Designing a nanobody against Vibrio iron-regulated protein A

The site on Vibrio iron-regulated protein A poses a problem of mixed chemistry. Its helices display leucines and aromatic rings alongside charged side chains, and a nearby loop carries aspartates. A binder has to cover oily surface without cutting polar groups off from both water and a partner. Here, the structures and the verdicts on whether a mutation helps, harms or preserves binding all come from computation, not measurement.

Target sequence: MSNLKENLVAMQALYLADGSGLDFILRDKGQEALADDIAQQFEDTLETWPQESSLFDMLQTKAGYRTALAQFNKLEQLKYLIGEEAAIKLGVVIGFNATDGD

Starting nanobody sequence: DVQLVESGGGLVQPGGSLRLSCAASESIIHFILIAWYRQGPGEQRELVAVILSYDYKLYADSVKGRFTISRDNAKNMVYLLMSNLRPEDTAVYYCNRGHDEPWGQGTQVTVSS

This is the structural model for those sequences.
Amino acid sequence: MSNLKENLVAMQALYLADGSGLDFILRDKGQEALADDIAQQFEDTLETWPQESSLFDMLQTKAGYRTALAQFNKLEQLKYLIGEEAAIKLGVVIGFNATDGD
Amino acid sequence: DVQLVESGGGLVQPGGSLRLSCAASESIIHFILIAWYRQGPGEQRELVAVILSYDYKLYADSVKGRFTISRDNAKNMVYLLMSNLRPEDTAVYYCNRGHDEPWGQGTQVTVSS
Repeated sequence: MSNLKENLVAMQALYLADGSGLDFILRDKGQEALADDIAQQFEDTLETWPQESSLFDMLQTKAGYRTALAQFNKLEQLKYLIGEEAAIKLGVVIGFNATDGD
Repeated sequence: DVQLVESGGGLVQPGGSLRLSCAASESIIHFILIAWYRQGPGEQRELVAVILSYDYKLYADSVKGRFTISRDNAKNMVYLLMSNLRPEDTAVYYCNRGHDEPWGQGTQVTVSS
């Protein structure tokens, strides 16, 4: 779990980039609500990061599995906000999804 | 509801190999995880191996280097290749998406000389 958490912290740092990252770009484009949503999603995902030392140990029990699933869903929401919503708002379209098979 | 059906168990000598199969009733390509569990006589069910999306794999320390989990999305199958089997591997083996009830019937693996 710790390596994945460290990667997420690094992604949050890049998003913010001390006021010059994607957060700034979205706000400059008038997308303050989306920029806030992304910032909040990073914070929420990191705040709920499991205390267990390993994912394997978490998956031993139903409760641990449900905790892991909830965390994965938060990561999926983050992926959606950045990879779909922000891309659309910044005019970055995955170029062939409207006319080519994805 | 997804149904997972275990098969491939049997009686094998110590040091032998078996491949367990887990057949899914629907496409497994979007499953976050599928795992193998086992339950020995009088014991609690324990996690043995996990395959996550993007084929990241986790194993119990007791089976590392001997067991390999894999999946075939085209066939909707997950496998557990067990090698160098030991008597302590004797158990009913189950596949599951993460403690999702009801559990299947499982498949018995017996390692005995």

Numbering is sequential along each chain and follows no antibody scheme. Residues belong to the nanobody unless labelled as the target's, and CDR1, CDR2 and CDR3 are its binding loops. Each variant is made from and compared with the running best, initially the starting design.

The first variant, L52F with H99L, is less likely to bind, by the model. In CDR2, L52 only grazes target L55, while H99 in CDR3 hydrogen-bonds to the backbone of target L59 and Q60. Leucine cannot make those bonds, but the variant has no reliable modelled placement, so the cause is uncertain.

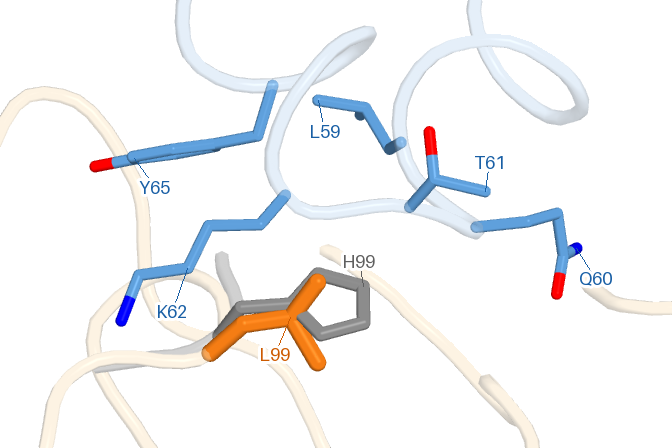
H99L beside target L59, Q60, T61, K62 and Y65, with the old side chain gray, the new one orange and target residues blue. These views use one predicted model apiece and draw its polar contacts as dashes; the text counts only contacts that most of the models share.

Y54D with L58Q is computed to be unfavorable. Y54 hardly reaches target K79, whereas L58 rests on target L55 and F56. The new contacts cannot be assigned, though a polar amide plausibly suits that oily patch less well than leucine.

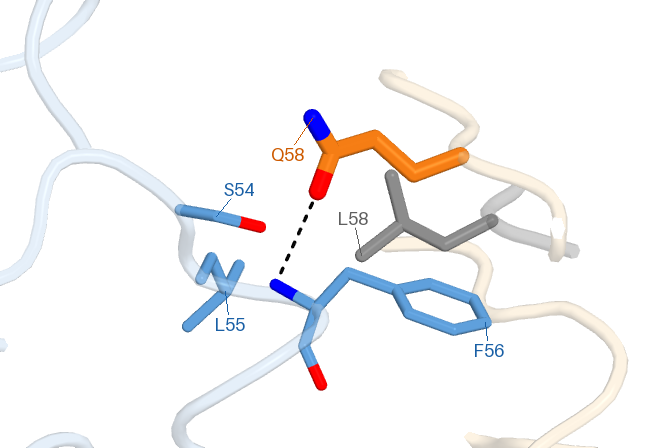
L58Q with target S54, L55 and F56.

Combining H30N, L52F and H99I is predicted to be damaging. H30 in CDR1 has no stable contact to lose, and isoleucine lacks the hydrogen-bonding groups of H99. With no dependable structure, blame cannot be divided among the mutations.

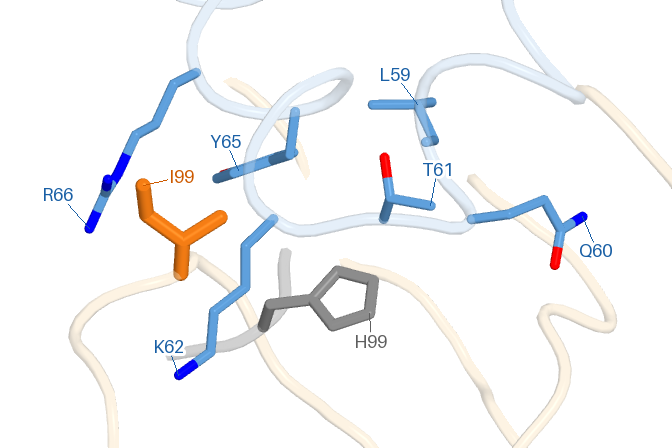
H99I among target L59, Q60, T61, K62, Y65 and R66.

Combining L52F, Y54M and H99I is predicted to be advantageous, and all three enter the running best. F52 now lies against target L55 and F72. M54 spreads over target F72, L75 and K79 and makes a backbone hydrogen bond to target T99. I99 gives up histidine's hydrogen bonds but packs against target T61, K62 and Y65, and S53 gains a hydrogen bond to target E76. The previous variant shares L52F and H99I, so the difference lies in adding Y54M or omitting H30N. The new packing suggests that flexible, nonpolar methionine is responsible.

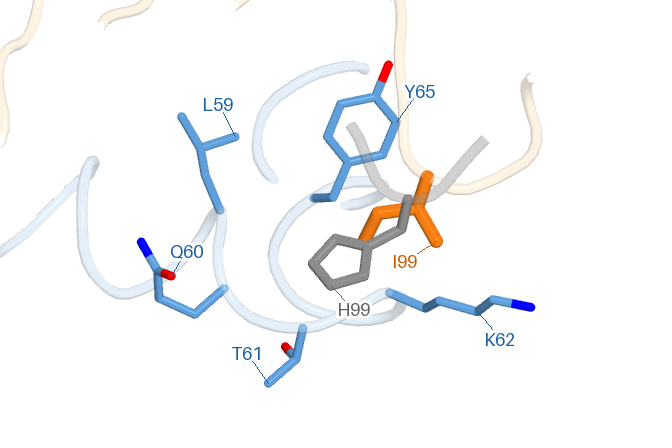
H99I with target L59, Q60, T61, K62 and Y65.

With I32V, S53Y and Y59F, the nanobody is much less likely to bind, by the model. I32 had covered target L69, F72 and N73, S53 had bonded to target E76, and Y59 had skimmed target F56. No clear arrangement emerges, but a bulky ring may be a poor partner for that glutamate.

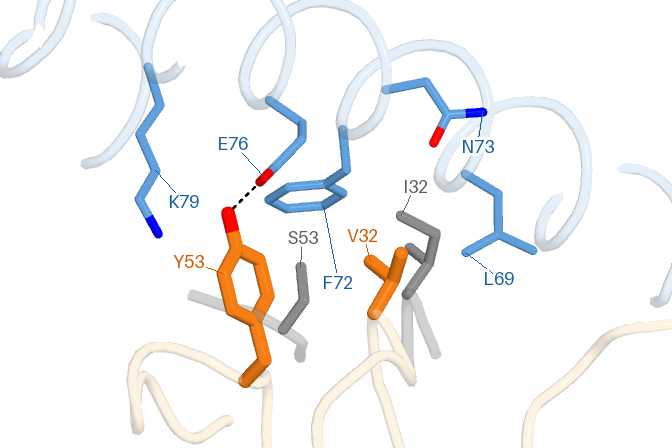
I32V and S53Y near target L69, F72, N73, E76 and K79.

L58K with G98S is computed to be strongly unfavorable. Lysine brings a charge to where leucine met target L55 and F56, and burying an unpaired charge is costly. Serine adds a side chain where glycine just brushed target Y65. Either could matter, since the variant cannot be placed reliably.

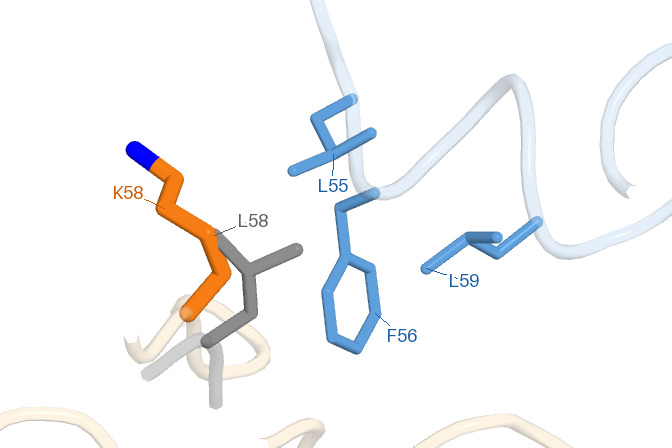
L58K facing target L55, F56 and L59.

H30N, Y56L and I99L together are predicted to be tolerated, leaving the running best unchanged. Position 30 still has no lasting contact. L56 keeps tyrosine's contacts with target F72 and T99 but loses target L4 and L55. L99 holds target T61 and K62 while releasing target Y65, and D100 loses its salt bridges to target K62 and R66. The lost contacts appear dispensable here.

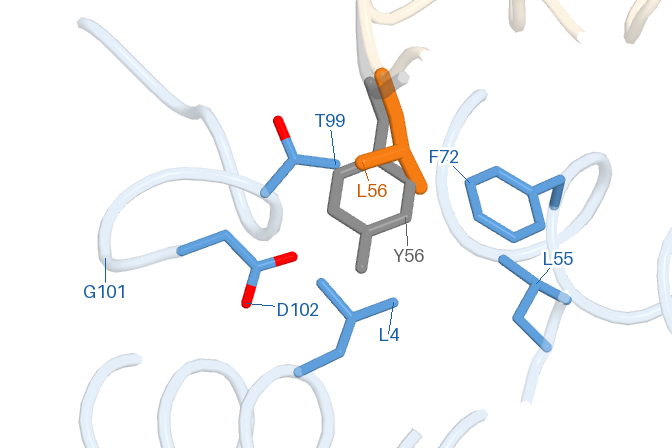
Y56L amid target L4, L55, F72, T99, G101 and D102.

The set F52W, L58I and D100T is predicted to be severely damaging, and gives no trustworthy structure. Tryptophan may crowd the space F52 fills against target L55 and F72, and isoleucine branches differently from leucine beside target F56. Threonine removes the D100 salt bridges, although the previous variant loses those without evident cost.

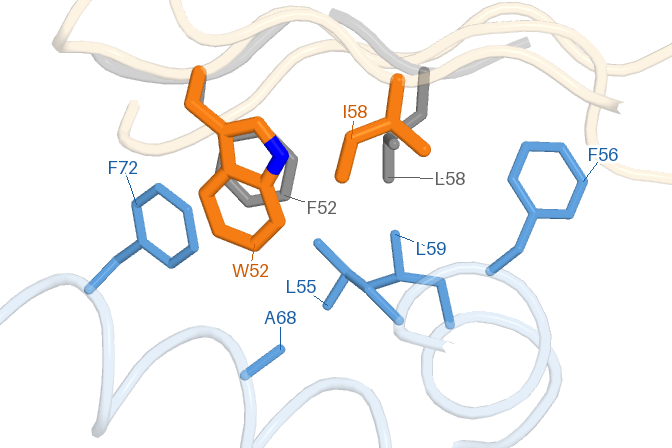
F52W and L58I with target L55, F56, L59, A68 and F72.

L33I, L58F and G98P make binding far less likely, by the model. L33 had sat against target Y65 and L69, and L58 against target L55 and F56. Both replacements remain hydrophobic, so shape may be at fault, or proline may constrain CDR3. The new geometry is too uncertain to tell.

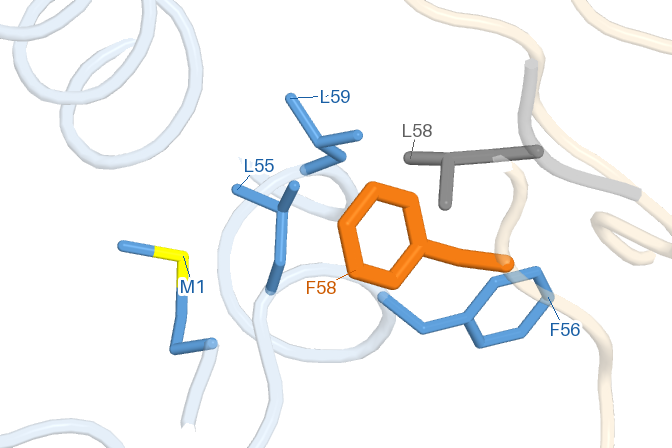
L58F beside target M1, L55, F56 and L59.

S53R, D55G and Y59R are computed to be favorable, and are carried into the running best. R53 replaces serine's hydrogen bond to target E76 with packing and a salt bridge. Where tyrosine had only skimmed target F56, R59 forms a salt bridge and a backbone hydrogen bond with target D102. G55 lightly touches target A98, whereas aspartate had no steady partner. All three mutations make CDR2 more positive near acidic target residues, a likely explanation that singles out none of them.

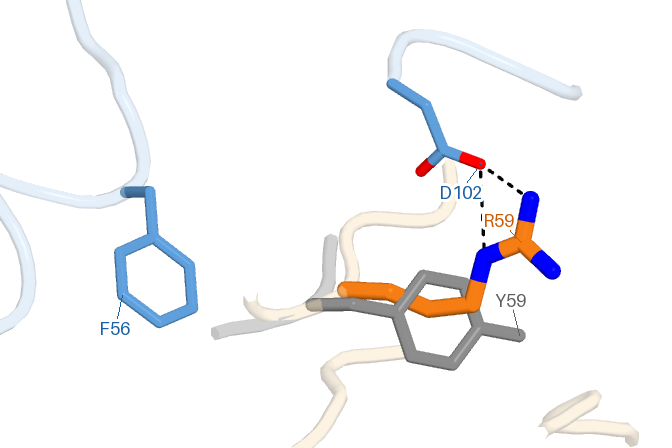
Y59R with target F56 and D102.

A variant carrying Y56L, K57I and I99Q is about as likely to bind, by the model, and is not kept. L56 covers less than tyrosine, touching target F72 and T99. Position 57 loses its backbone hydrogen bond with target G101, and R59 its salt bridge. Q99, however, bonds to the backbone of target L59 and Q60 as histidine once did, which may compensate.

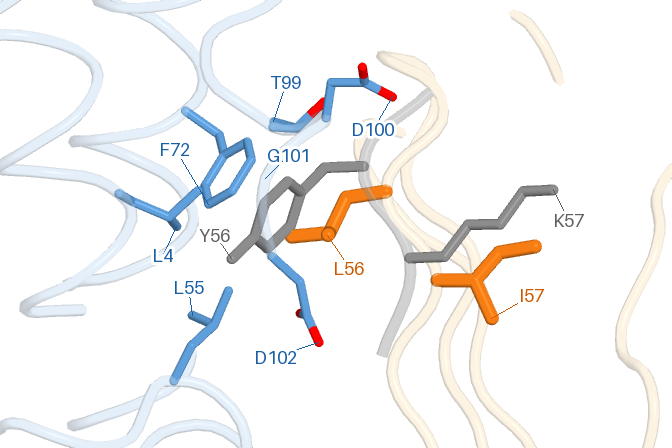
Y56L and K57I near target L4, L55, F72 and T99 through D102.

R53Y with G98F is predicted to be highly damaging. Y53 still leans on target E76 but cannot form the salt bridge, and M54 loses its hold on target K79. F98 gains packing against target L69, which apparently does not repay the losses in CDR2.

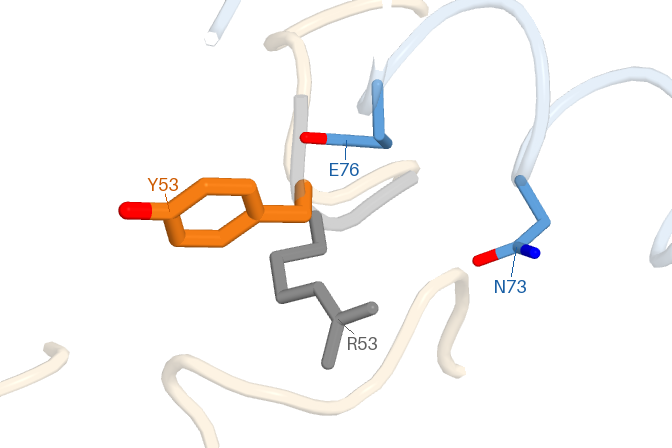
R53Y beside target N73 and E76.

M54T with Y56V is computed to be very unfavorable. In the running best, M54 reaches target F72, L75, E76, K79 and F96, while Y56 spans target L4, L55, F72 and the loop around target G101. The variant's placement is doubtful, but short, branched side chains probably cannot reach as far.

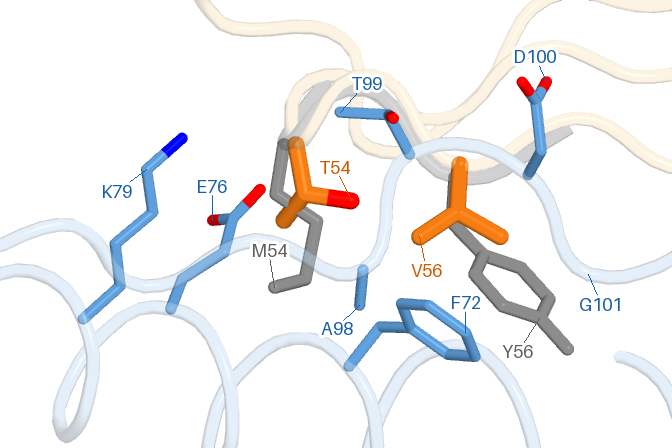
M54T and Y56V laid onto the earlier design's pose, with target F72, E76, K79 and A98 through G101.

After F52L and G55T, binding is much less likely, by the model, and no convincing complex forms. Position 52 gives up the ring that met target L55 and F72 for the leucine that originally made little contact. Threonine may also strain the loop where glycine sat near target A98.

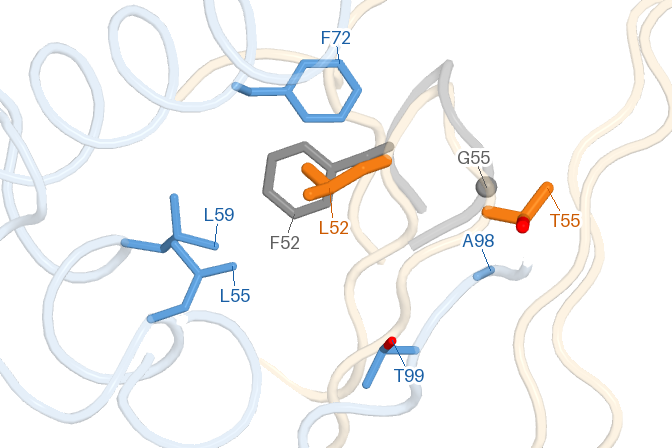
F52L and G55T with target L55, L59, F72, A98 and T99.

The pair V50H and G98Y is predicted to be strongly damaging. Histidine puts a larger, polar ring where valine met target L59, and tyrosine adds bulk where glycine lay close to target Y65. Crowding is a reasonable guess, though the new contacts are unresolved.

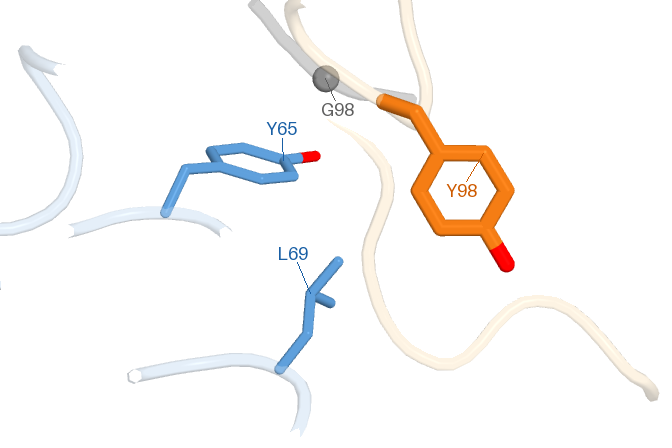
G98Y near target Y65 and L69.

M54L, Y56E and L58F together are computed to be markedly unfavorable. They branch the side chain lying on target F72 and L75, bring a charge toward target L4 and L55, and enlarge the residue on target F56. Without a settled structure, disrupted hydrophobic packing remains an inference.

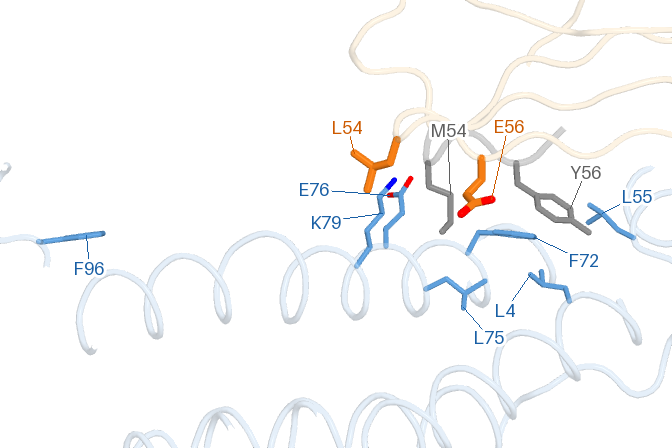
M54L and Y56E among target L4, L55, F72, L75, E76, K79 and F96.

F31I with I32G is predicted to be advantageous and becomes the running best. Position 31 has no stable target contact before or after, and G32 merely grazes target L69, where isoleucine had packed. Elsewhere, framework Y37 gains a hydrogen bond to target Y65 and F52 reaches target A68, while R97 loses its backbone bond to target Y65 and D100 its salt bridge to target K62. The local contacts do not explain the gain; a slimmer CDR1 may let the nanobody settle differently.

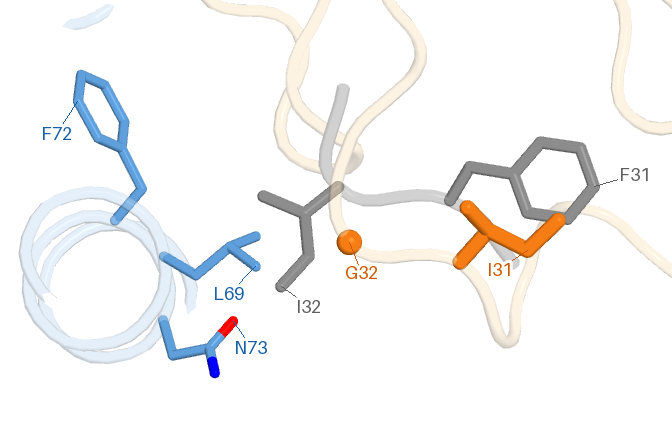
I32G and F31I with target L69, F72 and N73.

G32A, V50A and R59G leave the nanobody far less likely to bind, by the model. A32 only brushes target L69 and N73, A50 nearly loses touch with target L59, and G59 forfeits both the salt bridge and the backbone bond to target D102. The losses at 50 and 59 seem the likeliest causes, though neither is isolated.

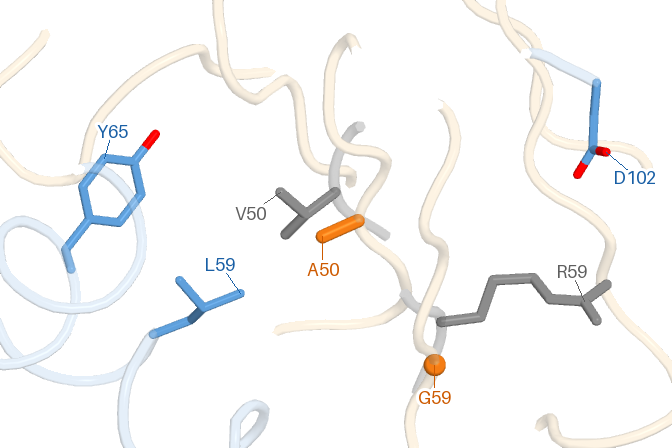
R59G and V50A with target L59, Y65 and D102.

The best design overall carries F31I, I32G, L52F, S53R, Y54M, D55G, Y59R and H99I. By the model, it is far more likely to bind than the start, and its interface is predicted with moderate confidence.

Final nanobody sequence: DVQLVESGGGLVQPGGSLRLSCAASESIIHIGLIAWYRQGPGEQRELVAVIFRMGYKLRADSVKGRFTISRDNAKNMVYLLMSNLRPEDTAVYYCNRGIDEPWGQGTQVTVSS

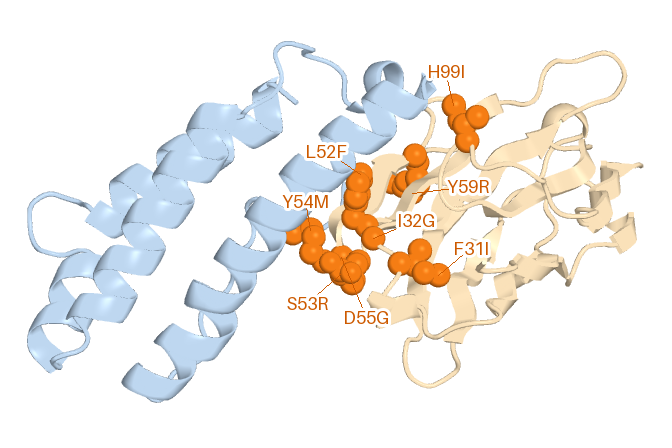
The whole final complex, with the target pale blue, the nanobody pale orange and side chains that differ from the start as orange spheres.

For this target, the predictions favor an interface carried by CDR2, with fitted hydrophobic side chains over target L55, F56, F72 and L75. That means phenylalanine at 52, methionine at 54, tyrosine or leucine at 56, and leucine at 58. Around them, the predictions favor arginines at 53 and 59, paired with target E76 and D102, and glycine at 55. L33, Y37, L47, V50 and A60 extend the contact across target F56, L59, Y65 and L69. Position 32 can be small, and position 99 accepts isoleucine, leucine or glutamine in the later designs.

The predictions argue against replacing L58, whether with a polar, charged or differently shaped residue, and against tyrosine at 53, short or acidic side chains at 54 and 56, and departures from V50 or G98. Because every variant combines mutations, these preferences are best read as a pattern: a closely fitted nonpolar center, complementary charges at its edge, and little added bulk where the loops approach the target.